User: The target is a Cro/CI family transcriptional regulator from the Pseudomonas fluorescens group. How does the starting minibinder sit on it?

Target: MNSLARTIQDIAHDAHEDLGSAHIALSRLESLLYSTLSDKTMSPHIRNLVHIAWNLACDAANTADVDFEAISKALSDCAPQNPQYENVARIPLADFASGQHSTIAQRLGMTQGSLSKAIRDGRAIFVTETAAGELLAVEEKAFPGQRREVEAAQ

Starting design: HMTEEEKKETRKEAKKARAALEEAREGVRRTAERFGPSKHLDELADDIDMAEDLLEKHVDSDEGMRAVRLAFLIAALVEINLALYARRMSL

Here is the predicted structure of the unmutated complex.
């Protein structure tokens, strides 16, 4: 059952990505319809129909773009300074790994010693679990992973 | 030079395209009922009206099937615009 669960934030990020893809597709359709209007051999009646379709594609592409940007801003405004996963219910690493440093280190792809040290040092590391059961961790400081999330989400 | 068989096939497809345009028009009506009338919704209805008129006037011409295909595209684009409009108005 839990392997099918998705967080609200995961759903929001996926919808944002889908909307961006829809915008690109609509922009390509708009461009195709626009280029068709340059055909001087087109009858006035067919030209009128193409022109209607072109305007509708323009409107849809513009609305999708505006909505994509608005969701980008809303997701950024909800982030605690950093990666997209900070908008998901997240748990401090110390709490998440309590009593289980070896197991959680393995799931995160790090050594147990490194995990235990990060916790002892009081680093501000937070863990989320994706719907697929994969663990993702982020640290709240000058963390290099921020570059990845800026590329992917926005 | 359209054959009678080609005209019959085009009229068959035009009936389907008109149904798609009417479905889009019903979408405009429901959206206006839900969120109130607007200039944007009026423009979508006008686009449907124009597409229906052009389709009806040209279904029997040698460009009839092209008009049918464009009418289907216009109906789909109206539905896409309605979905985007409804999402924005729900916020």
């Amino acid at each position: 059952m839990n392997s099918l669960a998705r967080t609200i934030q995961d759903i929001a990020h996926d919808a944002h990505e889908d909307l961006g893809s829809a915008h690109i597709a609509l922009s390509r359709l708009e461009s195709l319809l626009y280029s068709t209007l340059s055909d001087k051999t087109m009858s006035p009646h067919i030209r009128n129909l193409v022109h209607i379709a072109w305007n509708l594609a323009c409107d849809a592409a513009n609305t999708a773009d505006v909505d994509f940007e608005a969701i980008s801003k809303a997701l950024s405004d909800c982030a605690p300074q950093n990666p997209q996963y900070e908008n998901v219910a997240r748990i401090p690493l110390a709490d998440f790994a309590s009593g289980q440093h070896s197991t959680i280190a393995q799931r995160l792809g790090m050594t147990q010693g490194s995990l235990s040290k990060a916790i002892r040092d009081g680093r501000a590391i937070f863990v989320t679990e994706t719907a697929a059961g994969e663990l993702l961790a982020v640290e709240e400081k000058a963390f290099p992973g921020q570059r990845r999330e800026v590329e992917a989400a926005q | 030079h359209m054959t009678e068989e080609e005209k019959k096939e085009t009229r068959k497809e035009a009936k389907k395209a008109r149904a798609a345009l009417e479905e889009a028009r019903e979408g405009v009506r429901r959206t206006a009922e839900r969120f109130g009338p607007s200039k944007h919704l009026d423009e979508l209805a006008d686009d449907i009206d124009m597409a229906e008129d052009l389709l009806e006037k040209h279904v029997d011409s040698d460009e009839g099937m092209r008009a049918v295909r464009l009418a289907f595209l216009i109906a789909a684009l109206v539905e896409i615009n309605l979905a985007l409009y409804a999402r924005r108005m729900s916020l």

Reply: Its second and third helices cover a largely hydrophobic, helical surface running from the target's His45 to Asp67, with polar contacts at both ends. All structures and binding outcomes here are computed by a model, not measured.

User: The first trial is L73I+I74V. The binder's Leu73 touches target Ala53, and its Ile74 touches Leu49, Ile52 and Ala53. Is affinity likely to rise or fall?

Reply: It is predicted to fall sharply. Ile73 only grazes Ala53, and the shorter Val74 loses Leu49, probably loosening the hydrophobic packing.

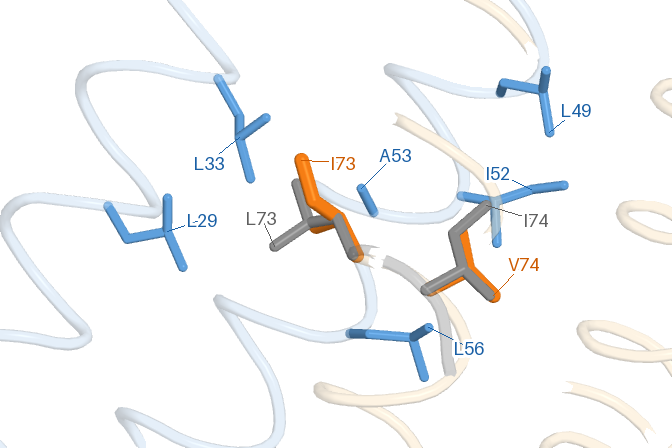
L73I+I74V near target Leu49, Ile52 and Ala53, with old side chains gray, new ones orange and target residues blue. Here and below, any dashes link polar atoms that lie close in one sampled model; a bond that most other predictions lack is treated as absent in the text.

User: The binder's Leu77 rests on target Ala53, Leu56 and Ala57, while its Arg87 brushes Asp67. Will L77V+R87K engage the target more strongly?

Reply: No, far less strongly, the model predicts. Val77 keeps only Leu56, and Lys87 skims target Ala15 and Leu19. Valine may be too short to fill the space over the alanines.

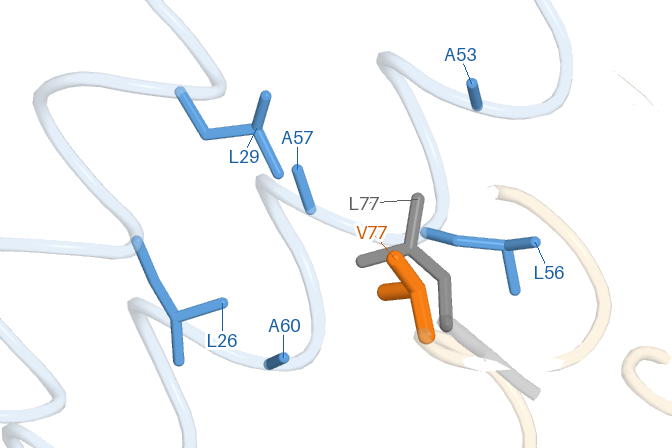
L77V beside target Ala53, Leu56 and Ala57.

User: The binder's Glu63 hydrogen-bonds to target Ser43 and touches Ile46, and its Arg88 forms a salt bridge with Asp67. How would E63N+R88V change engagement?

Reply: It greatly weakens predicted engagement. Asn63 keeps only Ile46, and Val88 cannot pair with a charge. Losing polar anchors at both ends is the likely cost.

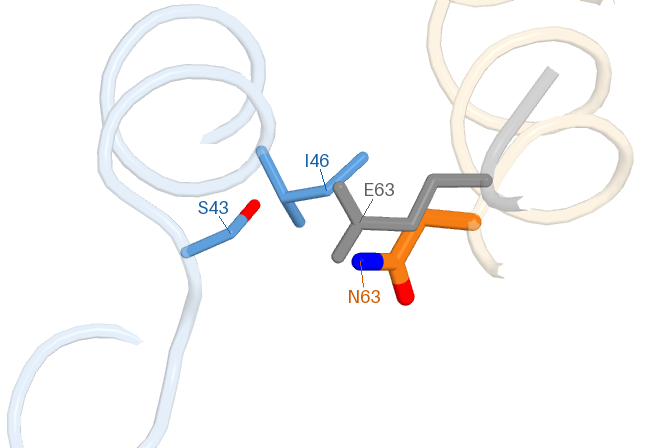
E63N beside target Ser43 and Ile46.

User: What is the expected outcome of R66H+I74L? The binder's Arg66 grazes target Ile46, and its Ile74 covers Leu49, Ile52 and Ala53.

Reply: Probably much diminished binding. Both new residues keep the old partners, though binder Leu73 slips off Ala53. The contacts hardly explain so large a drop.

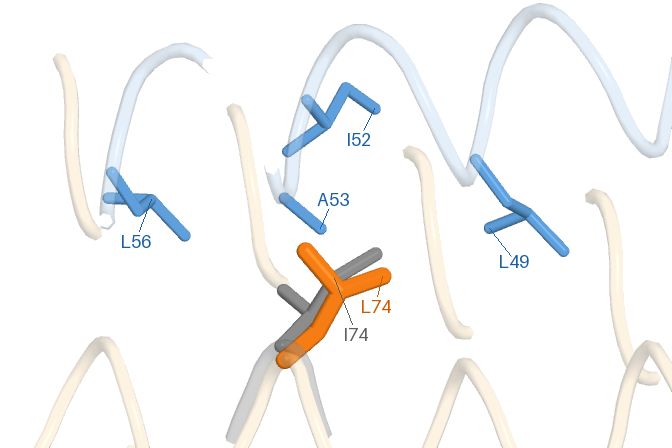
I74L among target Leu49, Ile52 and Ala53.

User: The binder's Asp47 lies against target Ile52, and its Leu84 against Ala60 and Thr63. Does D47F+L84Y make a stronger partner?

Reply: No, a far weaker one in the prediction. The model cannot place this variant reliably, so the cause is unclear.

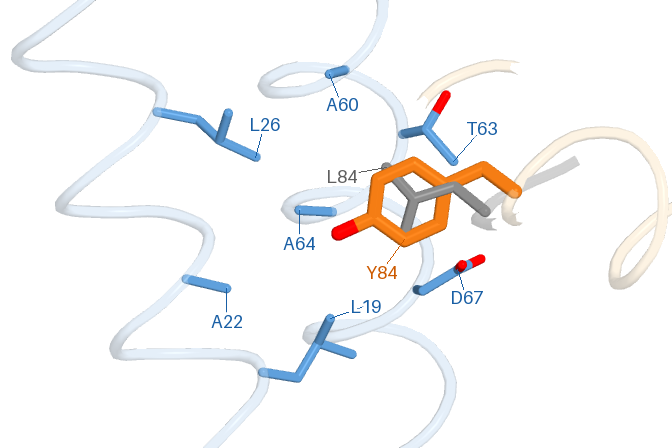
L84Y near target Leu19, Ala60, Thr63 and Ala64.

User: V78A+L84F changes the binder's Val78, which touches target Leu56, and again its Leu84, on Ala60 and Thr63. Is it likely to gain or lose affinity?

Reply: Likely to gain, and it becomes the best design so far. Ala78 only brushes Leu56, but Phe84 keeps leucine's partners and adds target Leu19 and Ala64. The ring plausibly fills more of this hydrophobic patch, though the changes come together.

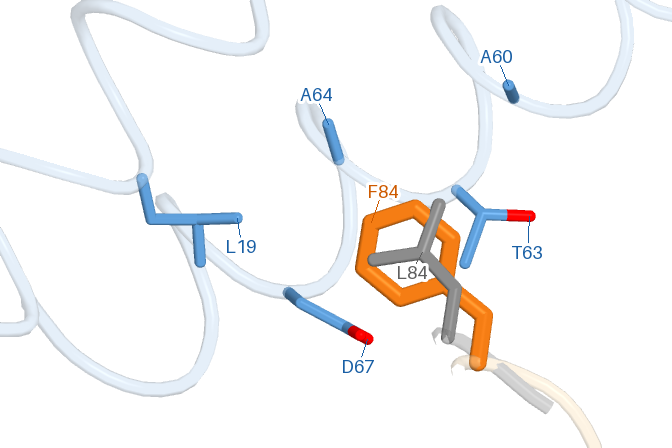
L84F among target Leu19, Ala60, Thr63 and Ala64.

User: In that design, binder Leu70 touches target Ile46, Leu49 and Val50, and binder Leu77 touches Leu29, Ala53, Leu56 and Ala57. Will L70Y+L77F engage more strongly?

Reply: No, predicted engagement is far weaker, with no dependable placement. Either ring might be too bulky for a site that leucine already fills.

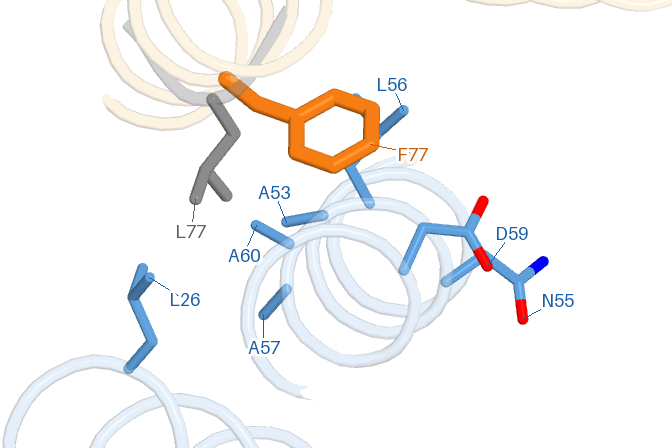
L77F laid onto the earlier design's pose, near target Ala53, Leu56 and Ala57.

User: The binder's Ala67 skims target Ile46 and Leu49, and its Ile74 still covers Leu49, Ile52 and Ala53. How would A67K+I74A change engagement?

Reply: It weakens predicted engagement severely, and the model settles on no clear arrangement. Ala74 may leave a cavity, while Lys67 could bring a charge against nonpolar side chains.

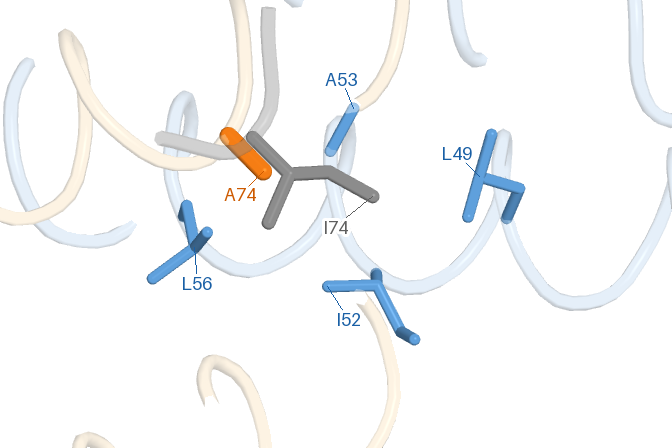
I74A near target Leu49, Ile52 and Ala53.

User: What is expected of A67L+N81W? Binder Ala67 just reaches target Ile46 and Leu49, while binder Asn81 touches Ala60 and hydrogen-bonds to the backbone of Leu56 and Ala60.

Reply: Probably unchanged binding, so neither change is kept. Leu67 presses on target His45, Ile46 and Leu49. Trp81 lies against Leu56 and Asp59, hydrogen-bonding to the latter. These gains may offset the lost backbone bonds.

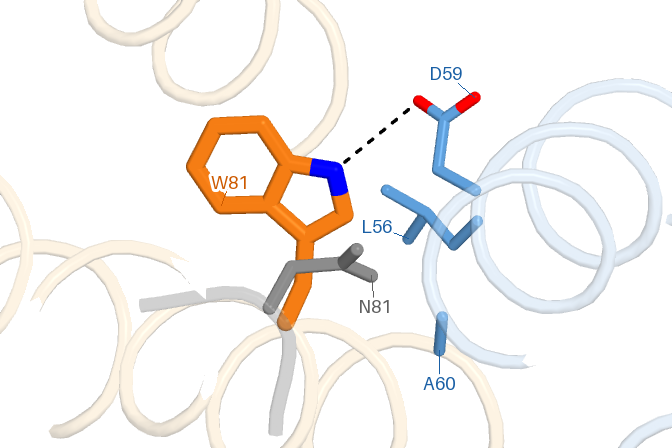
N81W beside target Leu56, Asp59 and Ala60.

User: N81L+R87T replaces that same asparagine and the binder's Arg87, which now forms a salt bridge with target Asp67. Is it a stronger partner than the best design so far?

Reply: No, a much weaker one, as modelled. Leu81 touches target Leu56, Asp59 and Ala60, but its side chain cannot hydrogen-bond, and Thr87 makes no lasting contact. Either polar loss could be responsible.

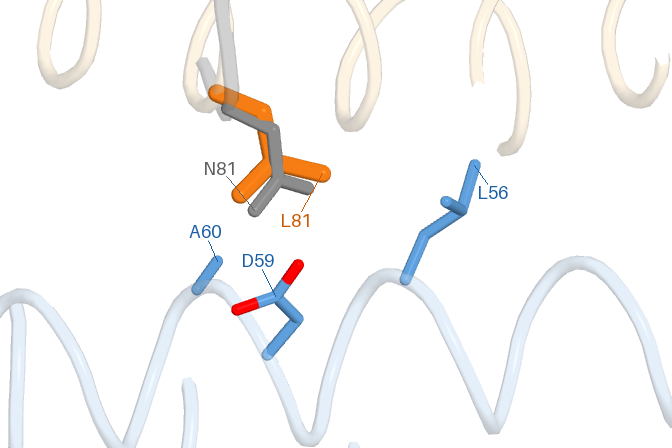
N81L beside target Leu56, Asp59 and Ala60.

User: The binder's Met50 rests on target Ile52, and its His58 on His45. Is M50R+H58S likely to gain or lose affinity?

Reply: Likely to gain, making this the best design so far. Arg50 still lies on Ile52, and Ser58 only grazes His45, which binder Lys57 now meets. The smaller serine may let that end settle differently, but some neighboring contacts disappear and the reason is uncertain.

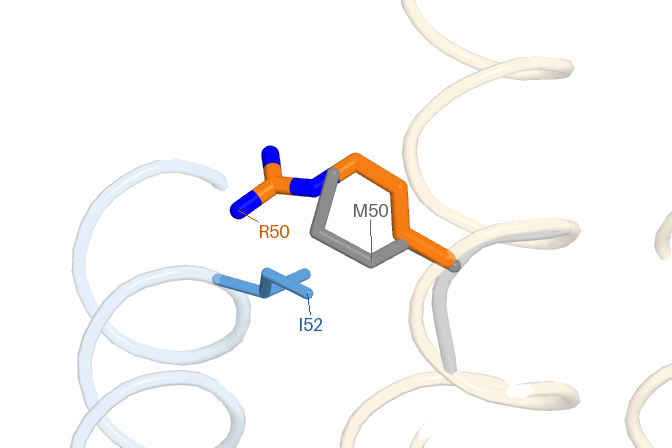
M50R beside target Ile52.

User: Binder Arg66 now leans on target Ile46, and binder Leu70 on Leu49 and Val50. Will R66F+L70Y engage more strongly?

Reply: No, far less strongly by prediction, and without a trustworthy pose. Both variants carrying Tyr70 fare this way, suggesting a poor fit, although it never appears alone.

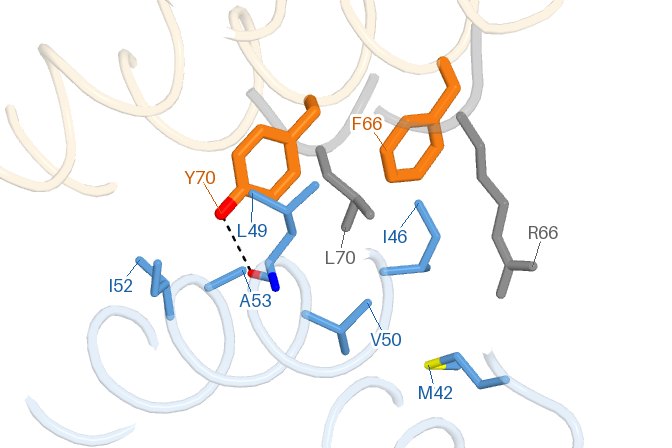
R66F+L70Y near target Ile46, Leu49 and Val50.

User: The binder's Lys57 touches target His45, and its Ile80 brushes Ala60. How would K57Y+I80L change engagement?

Reply: It leaves predicted engagement about level, and is not carried forward. Tyr57 keeps His45, and Leu80 meets target Leu26 and Ala60, but binder Phe84 loses Leu19. One contact may simply replace another.

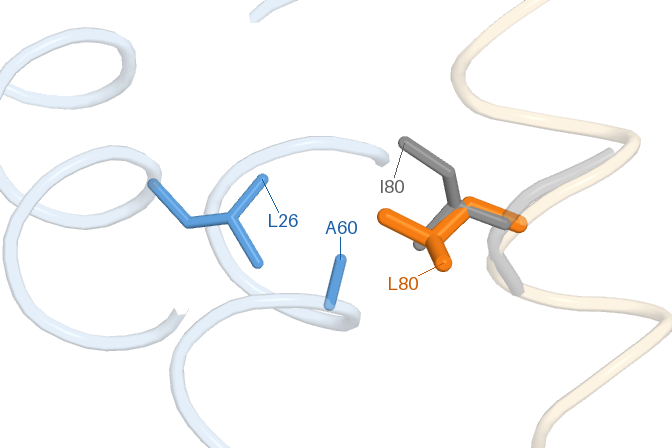
I80L beside target Leu26 and Ala60.

User: R50M+A78V restores two starting residues. Binder Arg50 touches target Ile52, and binder Ala78 skims Leu56. What is the expected outcome?

Reply: Probably unchanged binding, so the best design so far stays. Met50 lies on Ile52, and Val78 regains Leu56. This suggests that Phe84 and Ser58 account for the earlier gains, unless the two reversals cancel out.

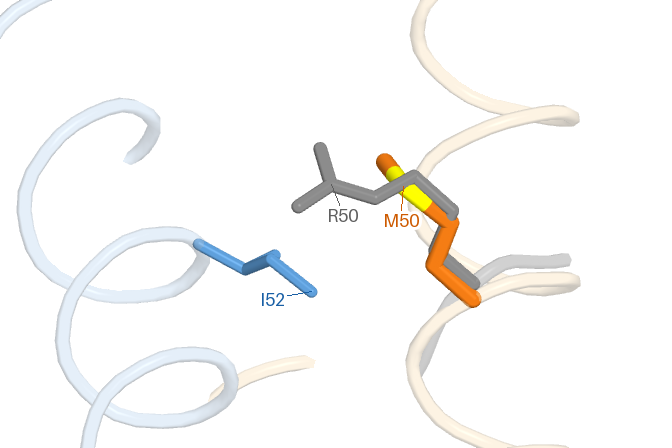
R50M beside target Ile52.

User: Binder Leu77 spans target Leu29, Ala53, Leu56 and Ala57, and binder Asn81 bonds to the backbone of Leu56 and Ala60. Does L77A+N81A make a stronger partner?

Reply: No, a far weaker one is predicted. Ala77 retains only Leu56, and Ala81 has no stable contact. Stripping away both packing and hydrogen bonds probably hollows out the interface.

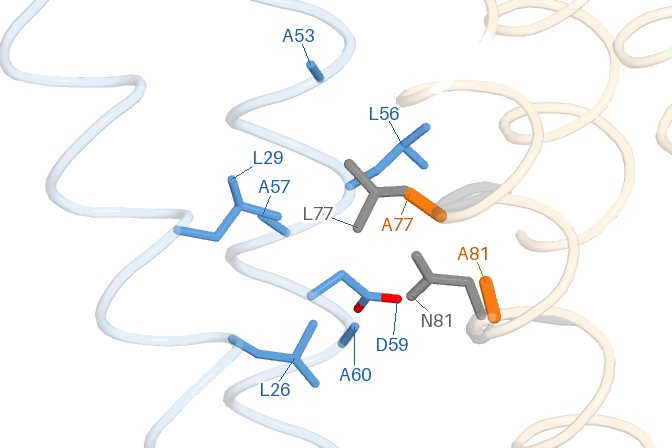
L77A+N81A near target Ala53, Leu56, Ala57 and Ala60.

User: Which design is best overall, and what does this target want?

Reply: The best carries M50R+H58S+V78A+L84F. It is predicted to bind far better than the start, with a confidently modelled interface.

Final design: HMTEEEKKETRKEAKKARAALEEAREGVRRTAERFGPSKHLDELADDIDRAEDLLEKSVDSDEGMRAVRLAFLIAALAEINLAFYARRMSL

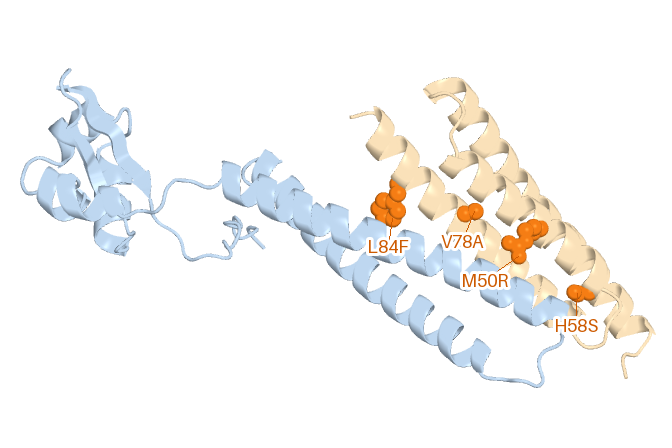
The final complex, with the target pale blue, the binder pale orange and side chains that differ from the start as orange spheres.

The predictions favor a closely fitted aliphatic core of binder Leu70, Ile74 and Leu77 over the target's Leu49 to Ala57, extended by Phe84 toward target Leu19 and Ala64. They also favor polar anchors: binder Glu63 at target Ser43, a hydrogen-bond donor at binder position 81, and binder Arg87 and Arg88 at target Asp67. A small serine appears to suit binder position 58, while positions 50, 57, 78 and 80 seem more tolerant.

Since changes come in pairs, each preference is an inference. The predictions argue against shrinking or reshaping binder residues 74 and 77, putting aromatic rings at 70 or 77, and removing polar anchors without replacing their bonds.